The target is an NTF2 domain-containing protein from Mesangiospermae.

Target sequence: MDPDQVAKAFVEHYYTTFDANRTGLANLYQEGSMLTFEGQKIQGSQSIVAKLTSLPFAQCQHSITTVDCQPSGPAGGMLVFVSGNLQLAGEQHALKFSQMFHLMPTPSGSFYVLNDIFRLNYA

Starting minibinder: SSPDEEKADQARRNLAYFKVLAMDLLGSVKKMPDPREKRDAILRALRFAEIDDSYLSEDERRRKRKVREKLEEMLREVREEVKAAEAAEAAAR

Co-folded model of the target and the binder:
């Protein structure tokens, strides 16, 4: 399967799940996973999902503008860089964001997020 | 669109970023172990409070001011924590 198609499918699944029910992202993170959210470092699947559910994004919709990907070495990893817009309920303007995922393969042939970096792109 | 409309648009976007960052910080700062990380996060959020208020409504200015005041209060406390941590590190050398 084309790496670009895999990356786009992962990104669609990630943000669809995030916007619908972000607790459903728990299976995408593992104990070794790390999220950096606006500079705050968070380690482990449980803590990452707790952070994501605590965000003031009660009702939100991600709109993806670009998805870039490249292999991250010989172990089958993939770097995915996303840019897009985040619309929050009650806000007139969408917030621009960037997010990087480092995906690693699972034994089942799927992917999990080893590293995750999120930034709001403010001027 | 005029230059003033563009500036008003920018001001409202920056206010939205400020609200998100401030709300996240108000909920999470107690969990940050390093006072320097707390300080830097608060300072980053406060930079959005530096937007030009002339394009915001009175209600928007008031809400921004209340949030800014809470963050500044928190920053004062955290700066004392940073001073203590740096003094302890210097003494350990």
């Amino acid at each position: 399967m084309d790496p670009d198609q895999v990356a786009k499918a992962f990104v669609e699944h990630y943000y669809t799940t995030f916007d619908a029910n972000r607790t459903g992202l728990a299976n995408l993170y593992q104990e070794g996973s790390m999220l950096t959210f606006e500079g705050q470092k968070i380690q482990g699947s449980q803590s990452i999902v707790a952070k994501l559910t605590s965000l003031p994004f009660a009702q939100c919709q991600h709109s993806i503008t670009t998805v870039d990907c490249q292999p991250s070495g010989p172990a089958g990893g993939m770097l995915v860089f996303v840019s897009g817009n985040l619309q929050l309920a009650g806000e007139q303007h969408a917030l621009k964001f960037s997010q990087m995922f480092h995906l690693m393969p699972t034994p089942s042939g799927s992917f999990y997020v080893l590293n995750d970096i999120f930034r709001l792109n403010y001027a | 669109s005029s230059p003033d409309e563009e500036k008003a648009d920018q001001a409202r976007r920056n206010l939205a970023y400020f609200k998100v960052l401030a709300m996240d910080l108000l909920g999470s700062v107690k969990k940050m172990p390093d006072p320097r990380e707390k300080r830097d996060a608060i300072l980053r959020a406060l930079r959005f409070a530096e937007i030009d208020d002339s394009y915001l409504s009175e209600d928007e200015r008031r809400r921004k001011r209340k949030v800014r005041e809470k963050l500044e209060e928190m920053l004062r406390e955290v700066r004392e924590e940073v001073k203590a941590a740096e003094a302890a590190e210097a003494a350990a050398r």

All structures and binding outcomes here are computed predictions, and none comes from an experiment.

The first design puts Tyr17Ile in the binder's helix 1, and the predicted change in binding is negligible. Tyr17 lies against target Leu95, Leu120 and Tyr122 and hydrogen-bonds to the backbone of target Lys96 and Asn121. Isoleucine keeps the packing but loses the hydrogen bonds, suggesting that nonpolar contact matters more here. The starting design remains the incumbent, the best so far and the basis for new mutations.

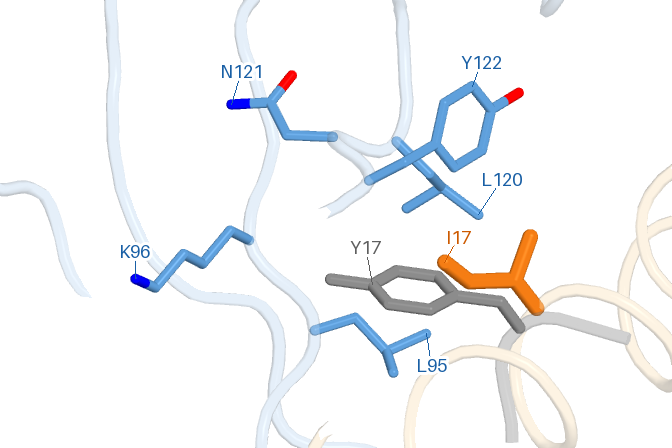
Tyr17Ile, with the old side chain in gray, the new in orange, and target Leu95, Lys96, Leu120, Asn121 and Tyr122 in blue. Only one of the repeated predictions is pictured each time, with dashes for its possible hydrogen bonds; the description keeps to bonds found in a majority of the models.

The Arg44Tyr design is predicted to bind about as well as the incumbent. In helix 2, Arg44 forms a salt bridge with target Glu38 and hydrogen-bonds to its backbone, but sits near the like-charged target Arg119. Tyrosine hydrogen-bonds to Arg119 instead, while binder Tyr17 trades its backbone hydrogen bonds for one to Glu38. Gains and losses may cancel, and Arg44 stays.

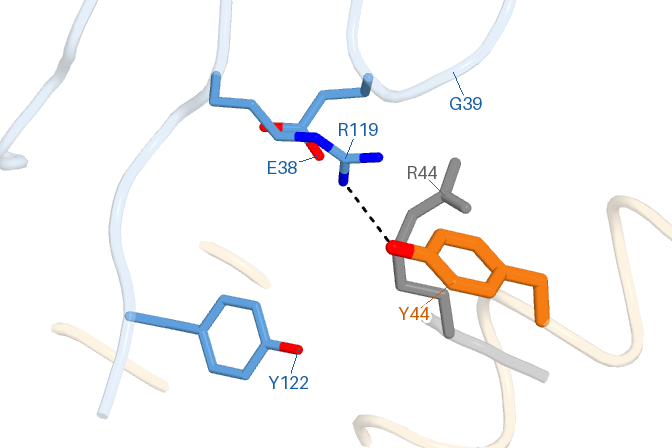
Arg44Tyr beside target Glu38, Gly39, Arg119 and Tyr122.

For Ala16His with Val20Ile, both in helix 1, modelled binding is on par with the incumbent's. His16 rests against target Glu91 and Leu95, which alanine hardly reaches, and hydrogen-bonds to the backbone of target His93. Position 20 shifts from target Phe57 to Pro56 and Leu88, and binder Arg44 loses its salt bridge. Neither mutation is kept.

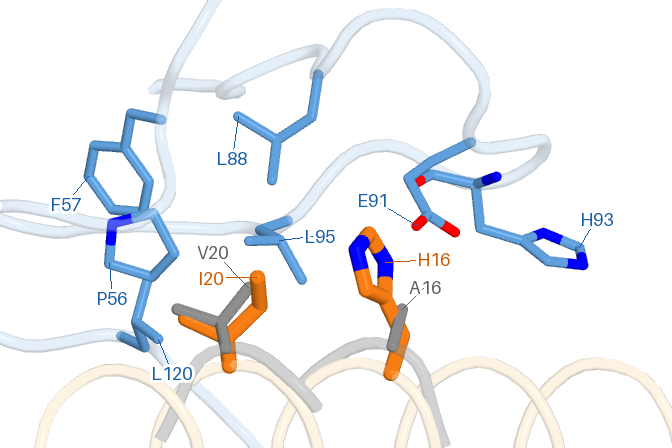
Ala16His and Val20Ile among target Pro56, Phe57, Leu88, Glu91, His93 and Leu95.

What Gln10Glu, Tyr17Trp, Met32His and Arg44Thr together produce is weaker predicted binding. The original residues touch target Ala123 (lightly), the Leu95 patch, Gln40 and Glu38, respectively. The new design cannot be placed reliably on the target, so no contacts are available to apportion the loss.

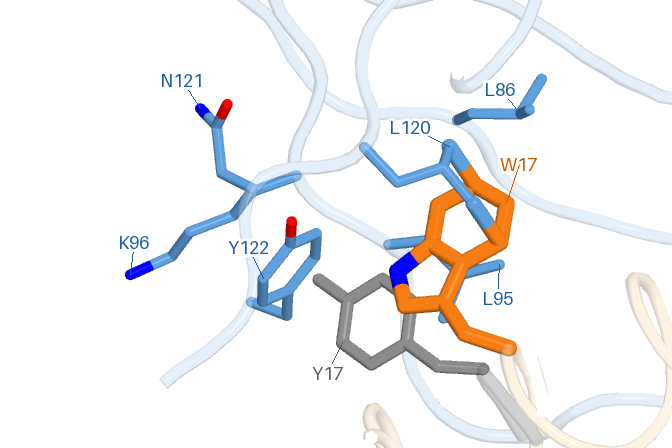
Tyr17Trp with target Leu95, Leu120, Tyr122 and their neighbours.

The predicted change in binding for Arg13Glu, Lys19Arg, Met32Ile and Phe48Tyr is essentially none. Glu13 stays against target His93 and adds a salt bridge to target Lys96, while Arg19 and Tyr48 preserve contacts with target Glu91 and Tyr122. Possibly offsetting the new bridge, Ile32 only grazes target Gln40 and binder Arg44 loses its own bridge. The incumbent stands.

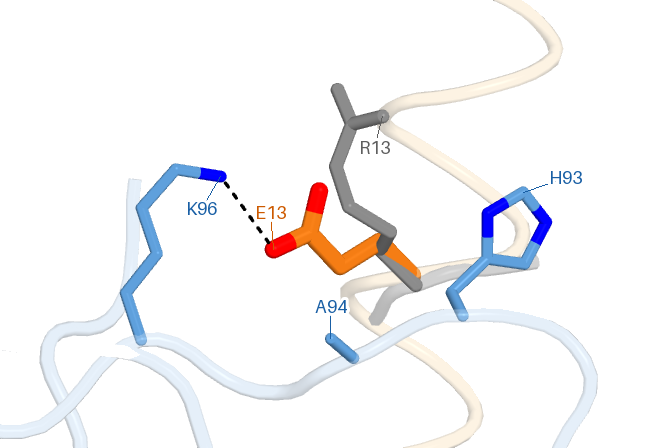
Arg13Glu next to target His93, Ala94 and Lys96.

The Phe48Arg design is predicted to bind the target better. In helix 2, arginine retains phenylalanine's packing against target Tyr122 and adds a hydrogen bond to it. That bond may help, but the contacts explain the gain only partly: Arg48 lies near the positive target Arg119, binder Met32 leaves target Gln40, and binder Arg44 loses both its salt bridge and its unfavorable closeness to Arg119. This design becomes the incumbent.

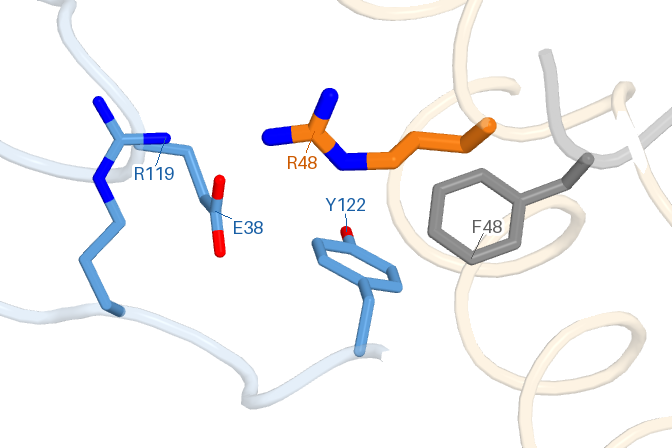
Phe48Arg with target Glu38, Arg119 and Tyr122.

With Ser28Gln and Arg48Leu, computed binding is weaker than the incumbent's. Leucine still meets target Tyr122 but cannot hydrogen-bond to it. In the loop after helix 1, Ser28 brushes target Lys51, whereas Gln28 finds no lasting partner. The lost hydrogen bond is a plausible cause, though the mutations are not separated. The incumbent is retained.

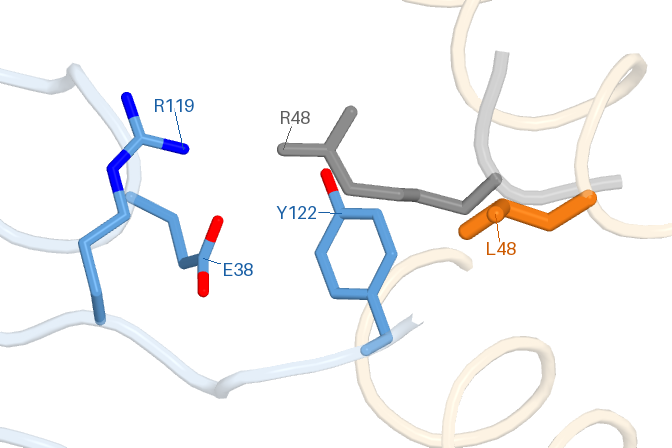
Arg48Leu with target Glu38, Arg119 and Tyr122.

Combining Ser28Gln and Arg48Leu with Ile51Leu and Val67Thr produces far tighter predicted binding than the incumbent's. Leu48 lies against target Tyr122, and Gln28 skims target Gln40 and Lys51. Elsewhere, binder Val20 gains target Leu95, and binder Glu37 now packs against target Gln40 and hydrogen-bonds to the backbone of target Lys41.

Only Ile51Leu, in a loop, and Val67Thr, in helix 3, distinguish this design from the previous one. Neither position holds a target contact, so one or both may act by adjusting how the binder's helices sit. All four mutations pass into the new incumbent.

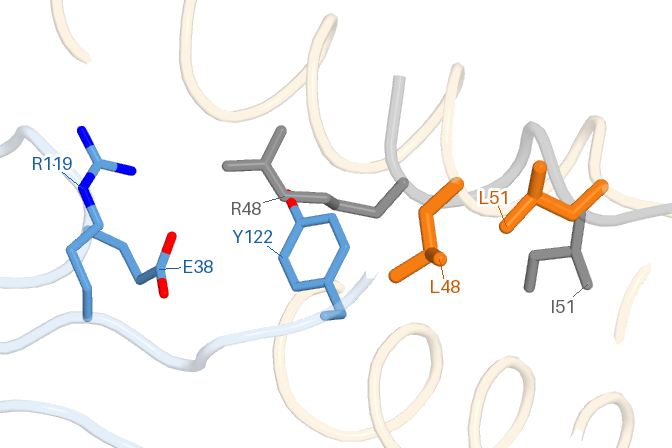
Arg48Leu and Ile51Leu, shown with target Glu38, Arg119 and Tyr122.

For Arg12Val, Arg13Glu, Val20Thr and Arg44Met, the predicted change in binding is a large decrease. No dependable pose emerges. In the incumbent, Arg12 and Arg13 lie by target His93, Val20 meets target Phe57 and Leu95, and Arg44 engages target Glu38 and Tyr122. A hydroxyl in Val20's nonpolar setting could be costly, but any of the mutations may contribute.

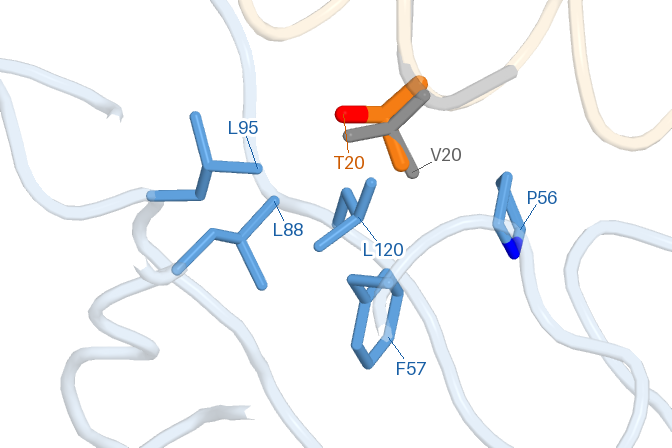
Val20Thr among target Pro56, Phe57, Leu88, Leu95 and Leu120.

The design with Val20Ser and Leu48Phe is expected to bind much worse. It too lacks a reliable placement. Phe48 already sits comfortably against target Tyr122 in the starting design, so suspicion falls on serine, which is probably too small and polar to replace valine against target Phe57 and Leu95. The incumbent is unchanged.

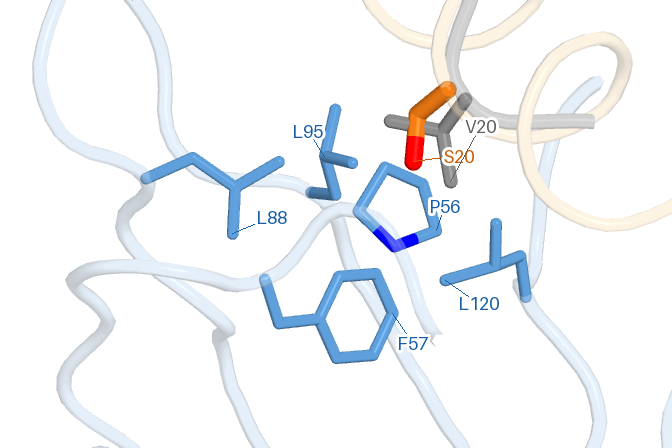
Val20Ser laid onto the incumbent's pose, near target Phe57, Leu88 and Leu95.

When Glu37Ala is assessed alone, modelled binding is weaker than the incumbent's. From helix 2, Glu37 packs against target Gln40 and holds target Lys41 through a salt bridge and a backbone hydrogen bond. Alanine has neither the reach nor the charge, and merely grazes target Gly39. A new contact between binder Val20 and target Leu120 apparently fails to compensate, and Glu37 stays.

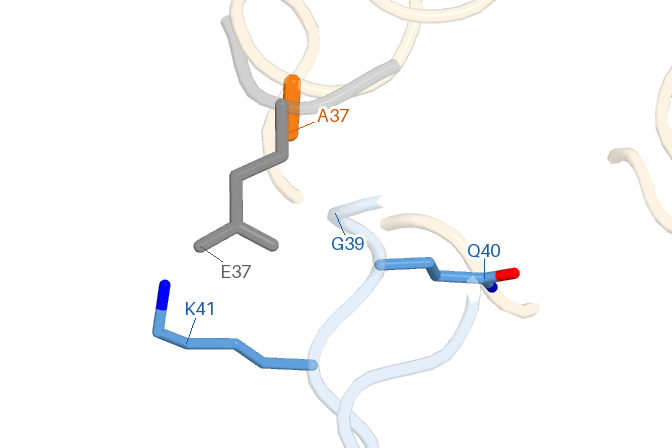
Glu37Ala beside target Gly39, Gln40 and Lys41.

What Arg13Ile and Arg44Asp produce is tighter predicted binding. Ile13 maintains the packing against target His93. Asp44 gives up arginine's contacts with target Glu38 and Tyr122, but forms a salt bridge with target Arg119, where like charges previously met. Turning repulsion into attraction is a likely explanation, although Ile13 may share the credit. Both mutations enter the incumbent.

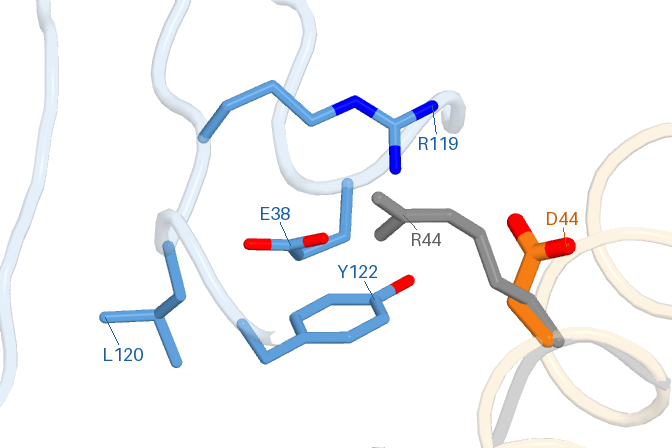
Arg44Asp with target Glu38, Arg119, Leu120 and Tyr122.

The computed change in binding for Gln28Phe is a steep decrease. The loop glutamine only skims target Gln40 and Lys51, while phenylalanine settles against Lys51. Binder Glu37 loses its packing with Gln40, which gains a hydrogen bond from binder Asp24. A bulky ring may disturb this polar edge, but these small shifts do not explain so large a loss.

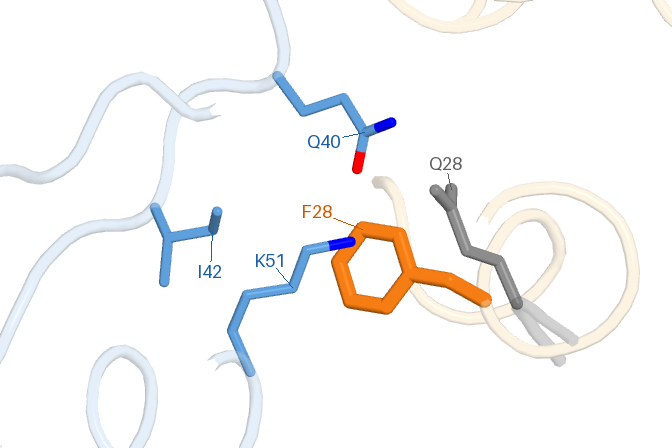
Gln28Phe near target Gln40, Ile42 and Lys51.

The design carrying Leu21Tyr and Met23Arg is predicted to bind far worse. In the incumbent's helix 1, Leu21 fits against target Glu38 and Tyr122, and Met23 covers target Pro56. Extra bulk at the first site or charge at the second could unseat the helix, but without a trustworthy pose this remains conjecture.

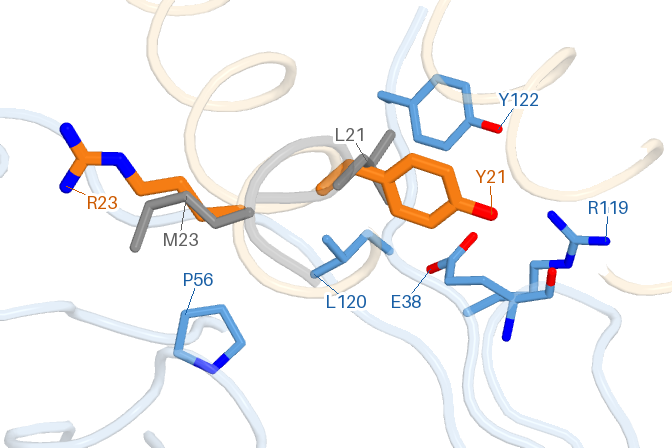
Leu21Tyr and Met23Arg laid onto the incumbent's pose, with target Glu38, Pro56, Leu120 and Tyr122.

With Ile13Ala, Val20Asn, Met23Tyr and Glu37Tyr, predicted binding is far weaker than the incumbent's. The binder adopts a different pose: Ala13 meets target Met1 and Gln5, Asn20 target Gly109 and Ser110, and Tyr37 target Thr23 and Ala26, while Tyr23 brushes target Ser108. Replacing so many interface residues at once probably spoils the fit to the original site.

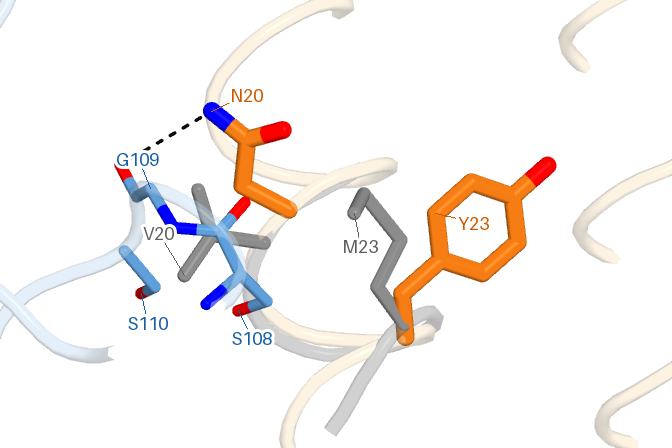
Val20Asn and Met23Tyr by target Ser108, Gly109 and Ser110, with the old binder laid onto the new pose.

Ile42Leu produces much weaker modelled binding. Neither side chain at this helix 2 position makes a lasting target contact, though binder Glu37 loses its packing against target Gln40. The contacts do not account for the size of the drop. Altered branching may disturb the binder's own packing.

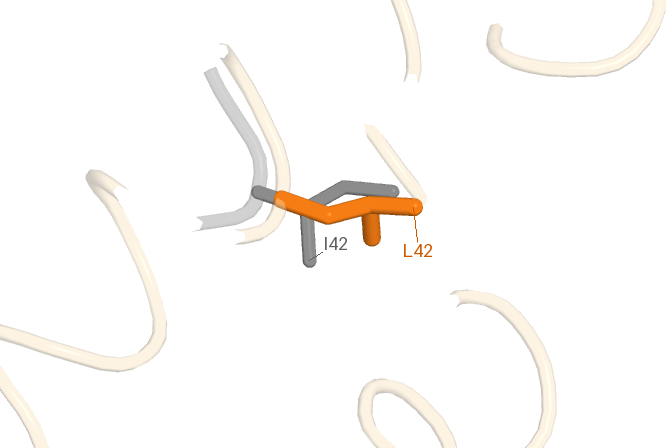
Ile42Leu, with no target residue close enough to be drawn.

For Tyr17Asn, Met23Glu, Leu25Phe and Lys38Gln, the expected change in binding is a large decrease. The binder finds no convincing pose. Leu25 and Lys38 have only glancing contact with target Gln40, whereas Tyr17 covers target Leu95, Leu120 and Tyr122, and Met23 covers target Pro56. Polar replacements at those packing sites are the likelier causes, though neither is tested alone.

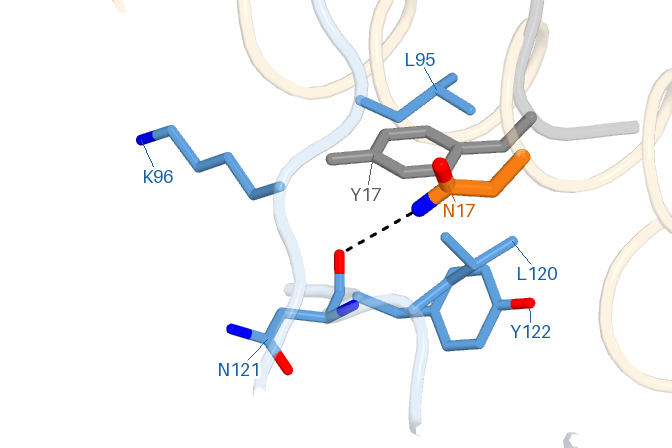
Tyr17Asn with target Leu95, Lys96, Leu120, Asn121 and Tyr122.

The design with Lys19Gln and Leu21Ile is predicted to bind much worse. Neutral Gln19 loses lysine's salt bridge to target Glu91, which pairs with binder Arg63 instead. Ile21 keeps target Glu38 and Tyr122 and adds Leu120, but binder Glu37 lets go of target Gln40 and Lys41. The lost charge pairs may outweigh the new contacts, and the incumbent stands.

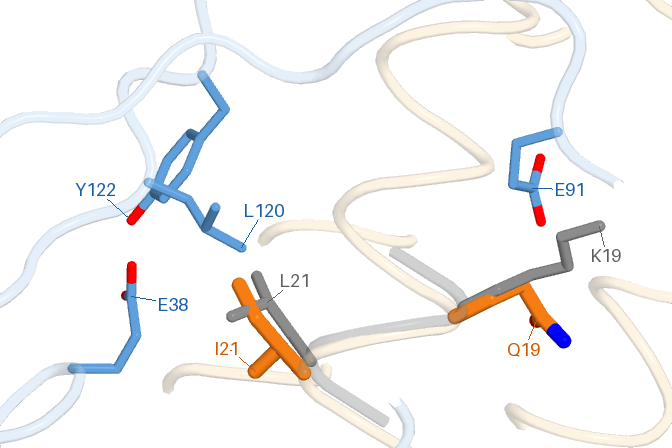
Lys19Gln and Leu21Ile with target Glu38, Glu91, Leu120 and Tyr122.

The best design overall carries Arg13Ile, Ser28Gln, Arg44Asp, Phe48Leu, Ile51Leu and Val67Thr. It is predicted to bind far better than the starting design, and its interface is modelled with confidence.

Final sequence: SSPDEEKADQARINLAYFKVLAMDLLGQVKKMPDPREKRDAILDALRLAELDDSYLSEDERRRKRKTREKLEEMLREVREEVKAAEAAEAAAR

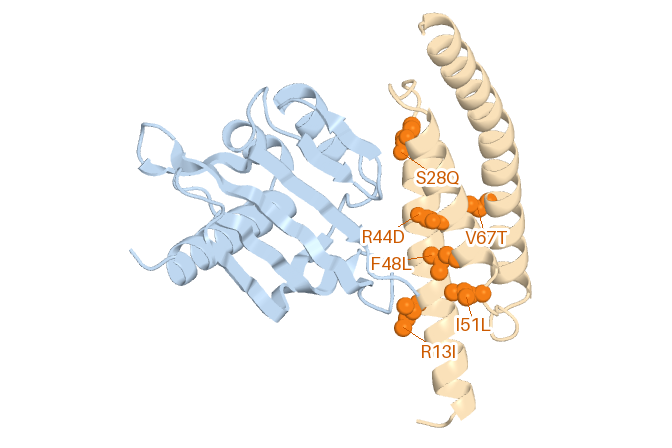
The whole final complex, with the target in pale blue, the binder in pale orange and side chains that differ from the start as orange spheres.

Against this target, the predictions favor a nonpolar face on binder helix 1. Tyr17 covers target Leu95, Leu120 and Tyr122, Val20 meets target Phe57, Leu21 meets target Glu38 and Tyr122, and Met23 meets target Pro56. Binder Asp9 and Ile13 extend the contact to target His93. Isoleucine appears tolerated at positions 17 and 20, whereas every design with a polar residue at 20 fares far worse, always alongside other mutations.

Around that face, the predictions favor complementary charges: binder Lys19 for target Glu91, and binder Asp24, Glu37 and Asp44 for target Lys51, Lys41 and Arg119, respectively. Binder position 48 takes various side chains that pack against target Tyr122, and binder Leu51 and Thr67 are best kept together despite having no lasting target contact. The changes to avoid are trimming Glu37 to alanine, placing phenylalanine at 28, swapping Ile42 for leucine and, less certainly, neutralizing Lys19 or making the helix 1 packing residues polar.